# Fitting a minibinder to a phosphatase domain

How does a binder grip a surface where small nonpolar side chains lie among charged ones? Covering alanine, valine and proline is usually favorable, but taking water away from a nearby aspartate or glutamate has a price. That is the problem at this site on a phosphotyrosine protein phosphatase I domain-containing protein from the FCB group of bacteria.

Target sequence: MDKKKVIFICTGNACRSQMAEGLLRHMAGNKFEVYSAGSHPSRLHPASVAVMAEWGIDIAHHKSEPINNYLDTGIDIAITVCDNAQQSCPTFPGNVEQIHWGLDDPYHGWEADPQDLPPYRETRDELKKRIEGFLLGKEIITKKVNKI

Starting minibinder, 64 residues: SPIRNYFRSLRNMIRARDVEMAYEFLRWVRAYVERELSEEEKREANPVLDELERQIDRVKAEQQ

Predicted complex (target, then binder):
Amino acid sequence: MDKKKVIFICTGNACRSQMAEGLLRHMAGNKFEVYSAGSHPSRLHPASVAVMAEWGIDIAHHKSEPINNYLDTGIDIAITVCDNAQQSCPTFPGNVEQIHWGLDDPYHGWEADPQDLPPYRETRDELKKRIEGFLLGKEIITKKVNKI
Amino acid sequence: SPIRNYFRSLRNMIRARDVEMAYEFLRWVRAYVERELSEEEKREANPVLDELERQIDRVKAEQQ
């Protein structure tokens, strides 16, 4: 049985889509192959690594990649996580389910400032709620996930 | 405390030979240690960070 392939897309593939990839793979990697990409890829943000590590989810090996790497890989579900990516995302070939989760950009520069971490936690927490709803709607889970 | 998870992330960055990311994340973890950990916890964490820094330095030297 082939797993359904899910890709999360934002502009830089630094924060939102990277956290979403880590979360969905952690919560349901037995049911999905999970990827992320950017319309204008940059690099994985250290704050993304930090807030995911708070929950024991390691994304340190993730890479920021262009969407074009995934156009011919059989993506089943594409989820845009920022408004700019929704507008700039190329059409995936085939019968792809498209979902949009417009989340605020947590970015506050590349410095490691403790005052800047709360927006990244808020993004992580919102993504968990969105992913729980997705998994409930796909009948992968029957109750919300209380503990990561 | 998530400190062991941060050590794991650093080791993975070193294994991937991502020197720039490893130094940036190390700086973040050192700031976390100074702000969030007790003095006893700092005494345990700082030698681990010092050794990880030496490992990043070696990878950097190999890339020059």

Every structure and outcome here is computed, and none is measured in the laboratory. Each candidate makes one change to the binder and is compared with the best design so far.

## W28→K

W28, in the binder's second helix, rests against the target's A50, A112 and L117. What happens with lysine there?

The candidate underperforms badly in silico, and W28 stays. No reliable bound structure emerges, but a charged amine probably suits this nonpolar patch poorly.

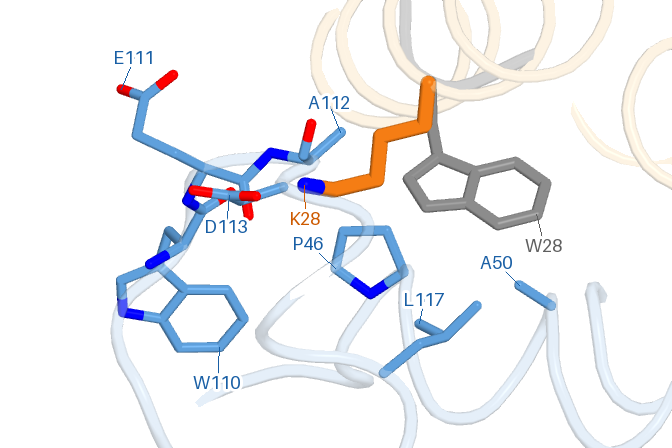
W28→K overlaid on the earlier design's pose, with the old side chain gray, the new one orange, and target residues including A50, A112 and L117 blue. Throughout, dashed lines are the polar contacts of just the one model drawn; only those that persist from model to model count as bonds in the text.

## S9→Y

S9, in the binder's first helix, hydrogen-bonds to the target's D58. How does tyrosine, another hydroxyl bearer, compare?

It is expected to reduce affinity and is set aside. The binder's placement becomes uncertain, perhaps because the ring needs more room than this position offers.

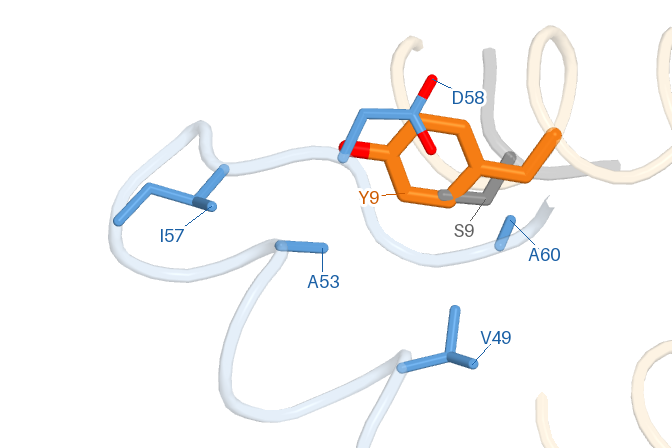
S9→Y beside target residues V49, A53, D58 and A60.

## P2→R

P2, in the binder's opening loop, touches the target's E54. What comes of offering that acid an arginine?

A large predicted loss follows, so proline remains. With no dependable model of the complex, the cause is open, though proline's rigidity may help shape the start of the helix.

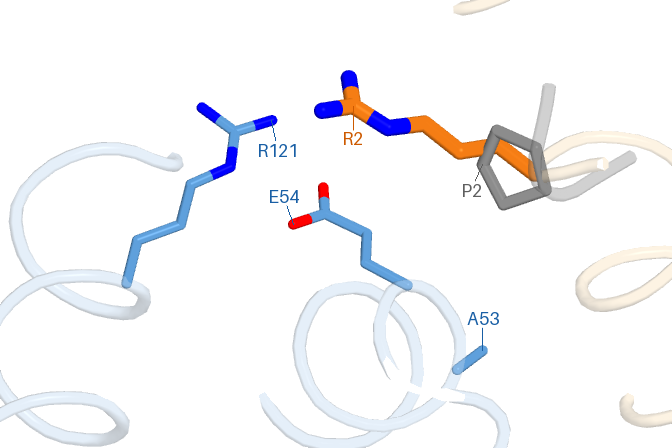
P2→R near target residues A53, E54 and R121.

## R8→H

R8, in the first helix, only grazes the target's G56 and D58. How does the shorter histidine fare?

It underperforms in silico and is dropped. H8 does lie against D58, so closer contact alone does not explain the result.

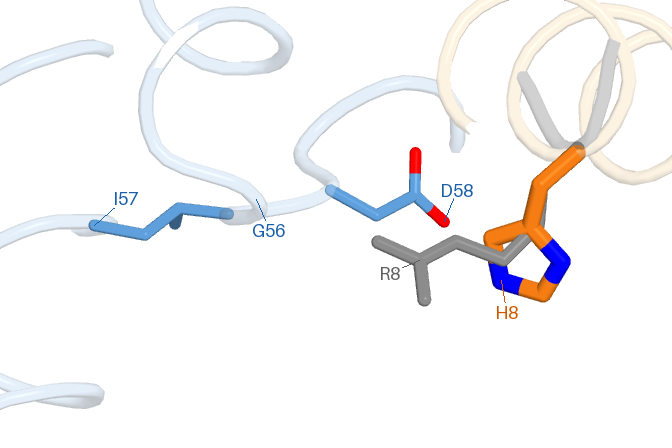
R8→H with target residues G56, I57 and D58.

## N5→Q

N5, in the first helix, touches the target's A53 and hydrogen-bonds to its backbone. What does lengthening it to glutamine do?

The change is a predicted loss, and N5 stays. The candidate cannot be placed reliably; the extra methylene may carry the amide past its backbone partner.

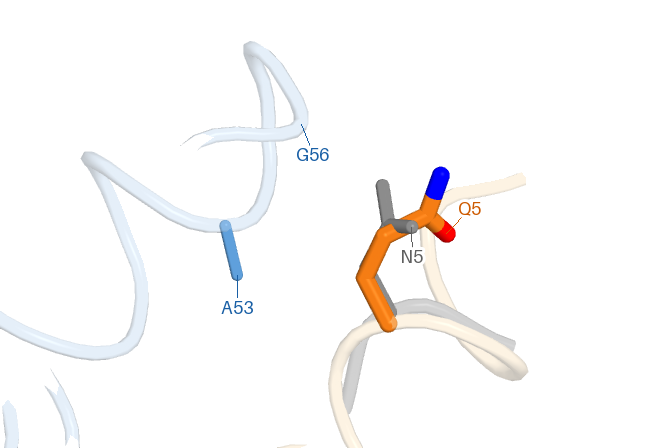
N5→Q beside target residues A53 and G56.

## M13→E

M13, in the first helix, covers the target's V49 and A60. What if it becomes glutamate?

Affinity is expected to fall sharply, so methionine is kept. No trustworthy pose results, and burying a carboxylate against nonpolar groups, close to the target's D58, is probably costly.

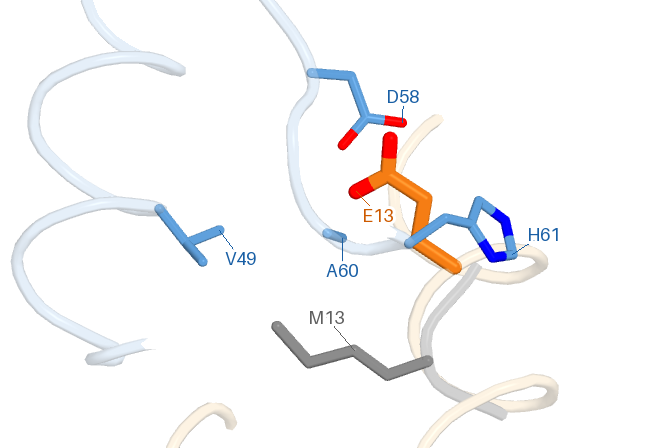
M13→E overlaid on the earlier design's pose, near target residues V49, D58 and A60.

## R8→Y

The binder's R8 still just brushes the target's G56 and D58. What does tyrosine do in its place?

This candidate outperforms the start in silico and becomes the best design so far. Y8 rests on D58, and its long, polar-tipped ring may suit this acidic edge of the site.

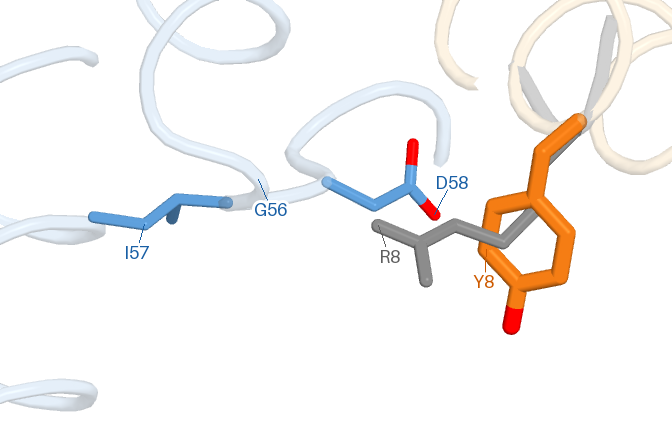
R8→Y with target residues G56, I57 and D58.

## Y8→F

The binder's Y8 now leans on the target's D58. What happens when its hydroxyl is removed, leaving phenylalanine?

The predicted loss is large, and Y8 stays. F8 still touches D58, and the binder's W28 adds a contact with the target's P114, so the contacts offer no explanation. Possibly a wholly nonpolar ring is a poor neighbor for a carboxylate.

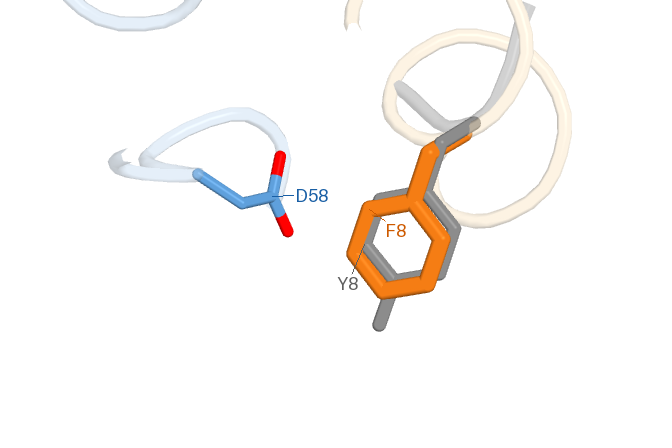
Y8→F beside target residue D58.

## M13→I

The binder's M13 spans the target's V49 and A60. How does branched isoleucine compare?

Predicted affinity is about the same, and methionine is retained. I13 reaches only A60. Elsewhere, the binder's A31 meets the target's A112, while W28 parts from the target's E111. Taken with glutamate, this suggests that nonpolar character matters more here than exact shape.

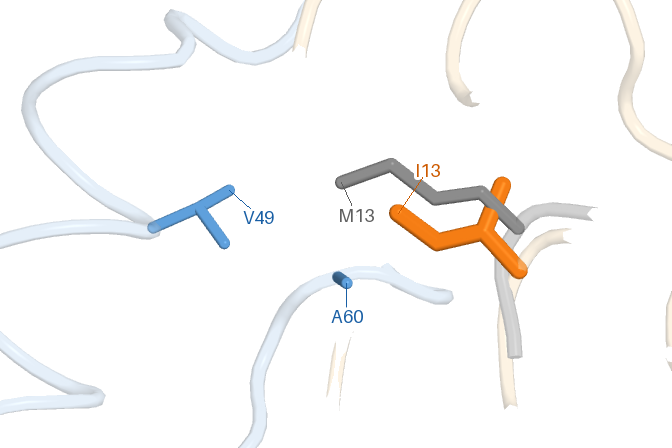
M13→I with target residues V49 and A60.

## W28→F

In the best design so far, W28 contacts the target's P46, A47, E111, A112, D113 and L117. What does the smaller ring of phenylalanine do?

It brings a large predicted gain and is carried forward. F28 keeps A112, D113 and L117, exchanging the others for A50 and P114. The compact nonpolar ring probably seats better between these stretches of the target.

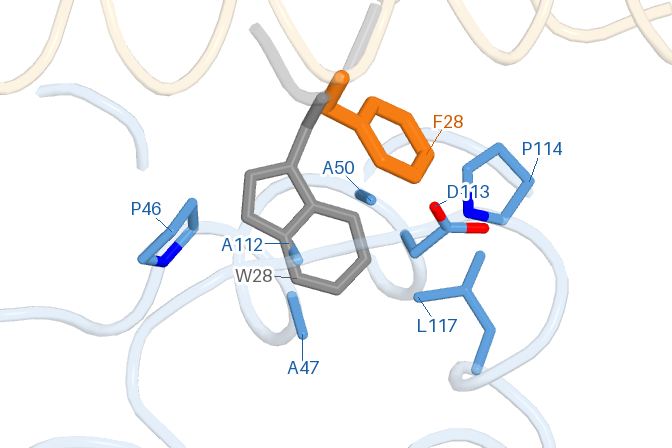
W28→F among target residues including A50, A112, P114 and L117.

## S9→V

The binder's S9 offers its hydroxyl to the target's D58. What follows with valine, which has none?

The two designs are about level in silico, so serine stays. V9 touches D58 without the hydrogen bond, while the binder's Y8 and M13 lose the target's D58 and V49, respectively. Given the tyrosine result, modest size may count for more than that bond.

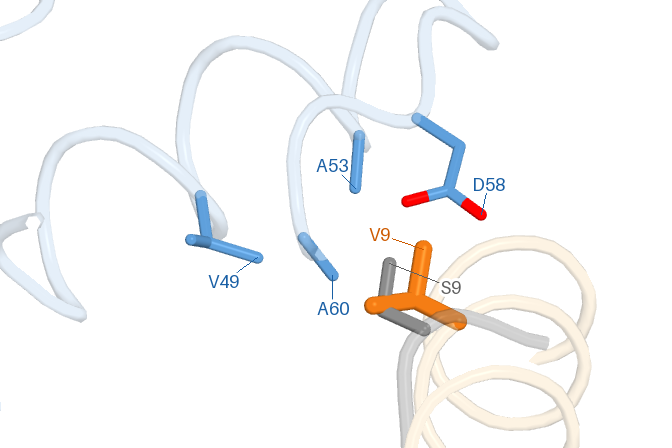
S9→V near target residues V49, A53, D58 and A60.

## N12→W

N12, in the first helix, also hydrogen-bonds to the target's D58. How does tryptophan fare here?

It is expected to reduce affinity greatly and is discarded. W12 lies against the target's H61, and the binder's E20 gains a salt bridge to the target's R43. However, neither position 12 nor S9 now bonds to D58, and P2 leaves the target's E54. The bulky ring probably displaces the first helix.

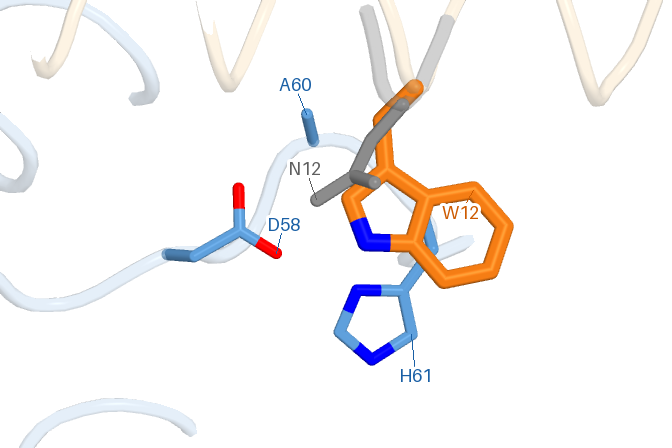
N12→W with target residues D58, A60 and H61.

## N12→T

What if the binder's N12, with its hydrogen bond to the target's D58, becomes threonine instead?

The change is expected to enhance affinity and joins the best design so far. T12 preserves the bond and also nestles against the target's D58, A60 and H61. A hydroxyl and a methyl on one short side chain seem to provide bonding and packing without crowding.

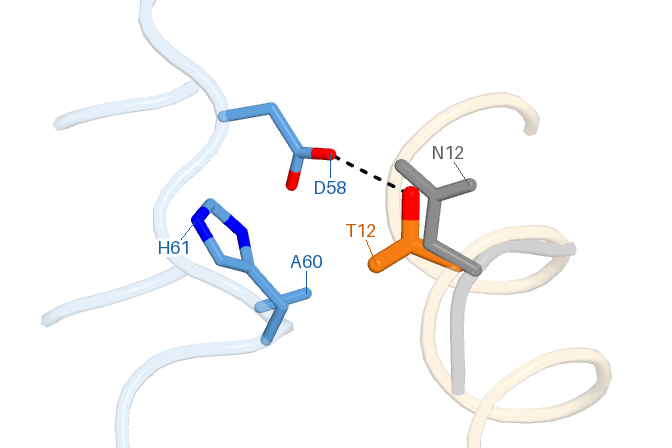
N12→T with target residues D58, A60 and H61.

## E24→Q

E24, in the second helix, forms a salt bridge with the target's R43. What is the effect of neutral glutamine?

Predicted affinity hardly moves, and E24 remains. Q24 hydrogen-bonds to the target's R43 and W110 backbone and touches its P46. The binder's R27 and R35 also gain salt bridges to the target's E111 and D113, respectively. Together these may offset the lost charge pair.

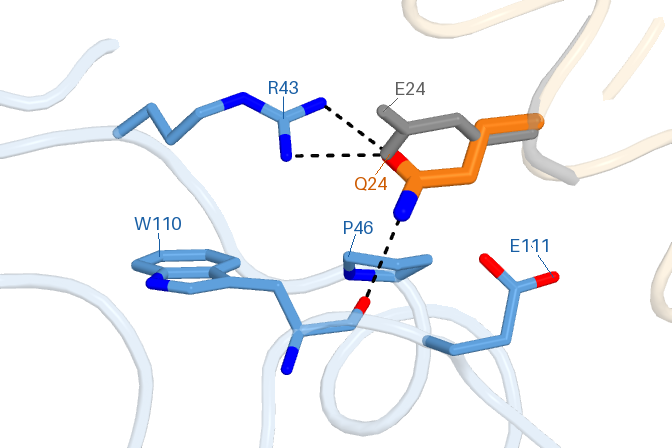
E24→Q near target residues R43, P46, W110 and E111.

## F28→D

The binder's F28 sits among the target's A50, A112, D113, P114 and L117. What happens with aspartate?

The candidate underperforms by a wide margin in silico, so F28 stays. No convincing bound arrangement appears. Aspartate probably forfeits the ring's packing while bringing negative charge close to D113.

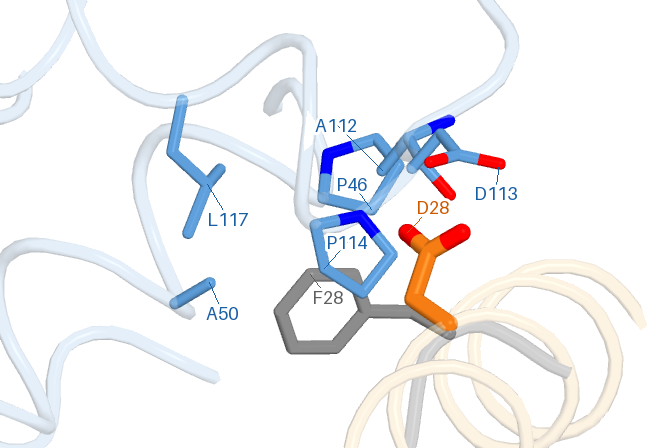
F28→D overlaid on the earlier design's pose, near target residues A50, A112, D113 and L117.

## Y6→R

Y6, in the first helix, lies across the target's A50 and A53. How does arginine do, with the target's E54 nearby?

The result is a large predicted loss, and tyrosine is kept. R6 forms a salt bridge with E54 but approaches the target's positive R121, and the binder's P2 loses touch with E54. The new pairing probably cannot repay both the repulsion and the uncovered alanines.

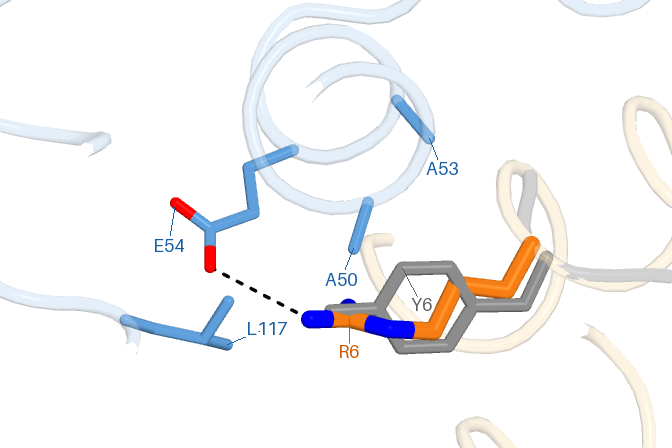
Y6→R with target residues A50, A53, E54 and L117.

## Y8→R

The binder's Y8 rests on the target's D58. With F28 and T12 now present, what does returning to arginine do?

It makes little difference in silico, and Y8 stays. R8 now lies against D58 too, where earlier it only grazed it. Tyrosine's advantage therefore seems to depend on the rest of the interface.

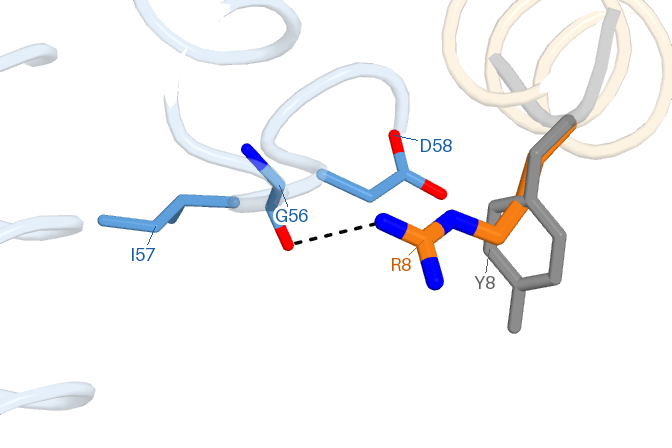
Y8→R with target residues G56, I57 and D58.

## F28→A

The binder's F28 contacts the target's A50, A112, D113, P114 and L117. How does alanine, small and nonpolar, compare?

It is expected to reduce affinity steeply and is not adopted. The complex cannot be modelled with assurance. Since alanine adds no charge, the likely cause is that a methyl leaves the ring's space unfilled.

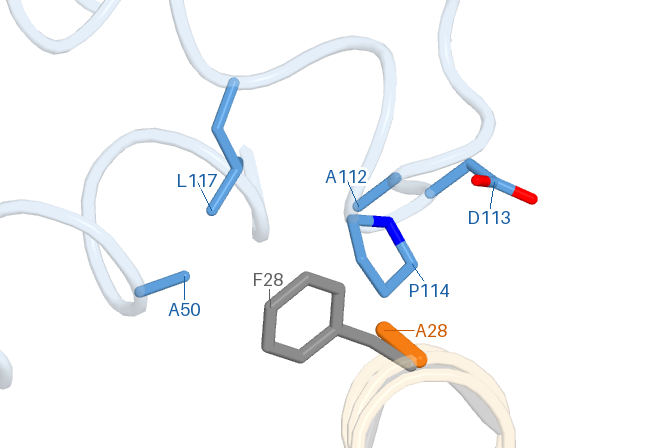
F28→A overlaid on the earlier design's pose, near target residues A50, A112, P114 and L117.

## What this target wants from a binder

The best design overall combines R8→Y, N12→T and W28→F, and it far outperforms the start in silico.

Final sequence: SPIRNYFYSLRTMIRARDVEMAYEFLRFVRAYVERELSEEEKREANPVLDELERQIDRVKAEQQ

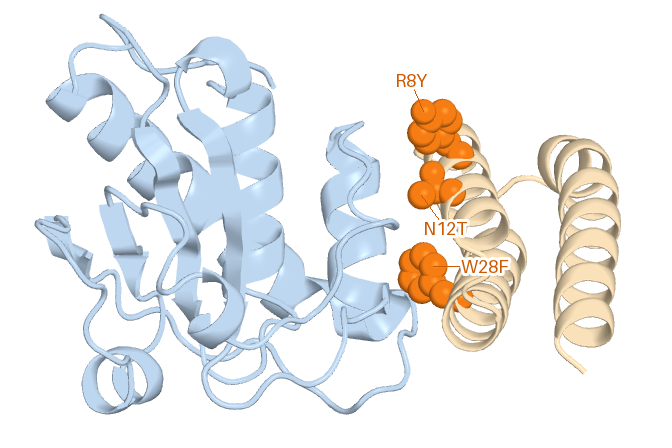
The whole final complex, with the target pale blue, the binder pale orange, and side chains that differ from the start as orange spheres.

The predictions favor phenylalanine at binder position 28, facing the target's A50, A112, P114 and L117. Tryptophan does much less well, and lysine, aspartate and alanine are all heavily disfavored. Nonpolar coverage continues through the binder's Y6 and either methionine or isoleucine at 13. Its M21 and F25 add packing, though neither is varied.

Around the target's D58, the predictions favor threonine at binder position 12 and a small residue, serine or valine, at 9. Position 8 takes tyrosine, or arginine once T12 and F28 are present, while histidine and phenylalanine are disfavored. The binder's P2 and N5 each do better than the one alternative tried, and position 24 accepts glutamate or glutamine opposite the target's R43.

The predictions argue against bulky rings at binder positions 9 and 12, and against trading nonpolar packing for charge at 6, 13 or 28, even where a salt bridge is within reach.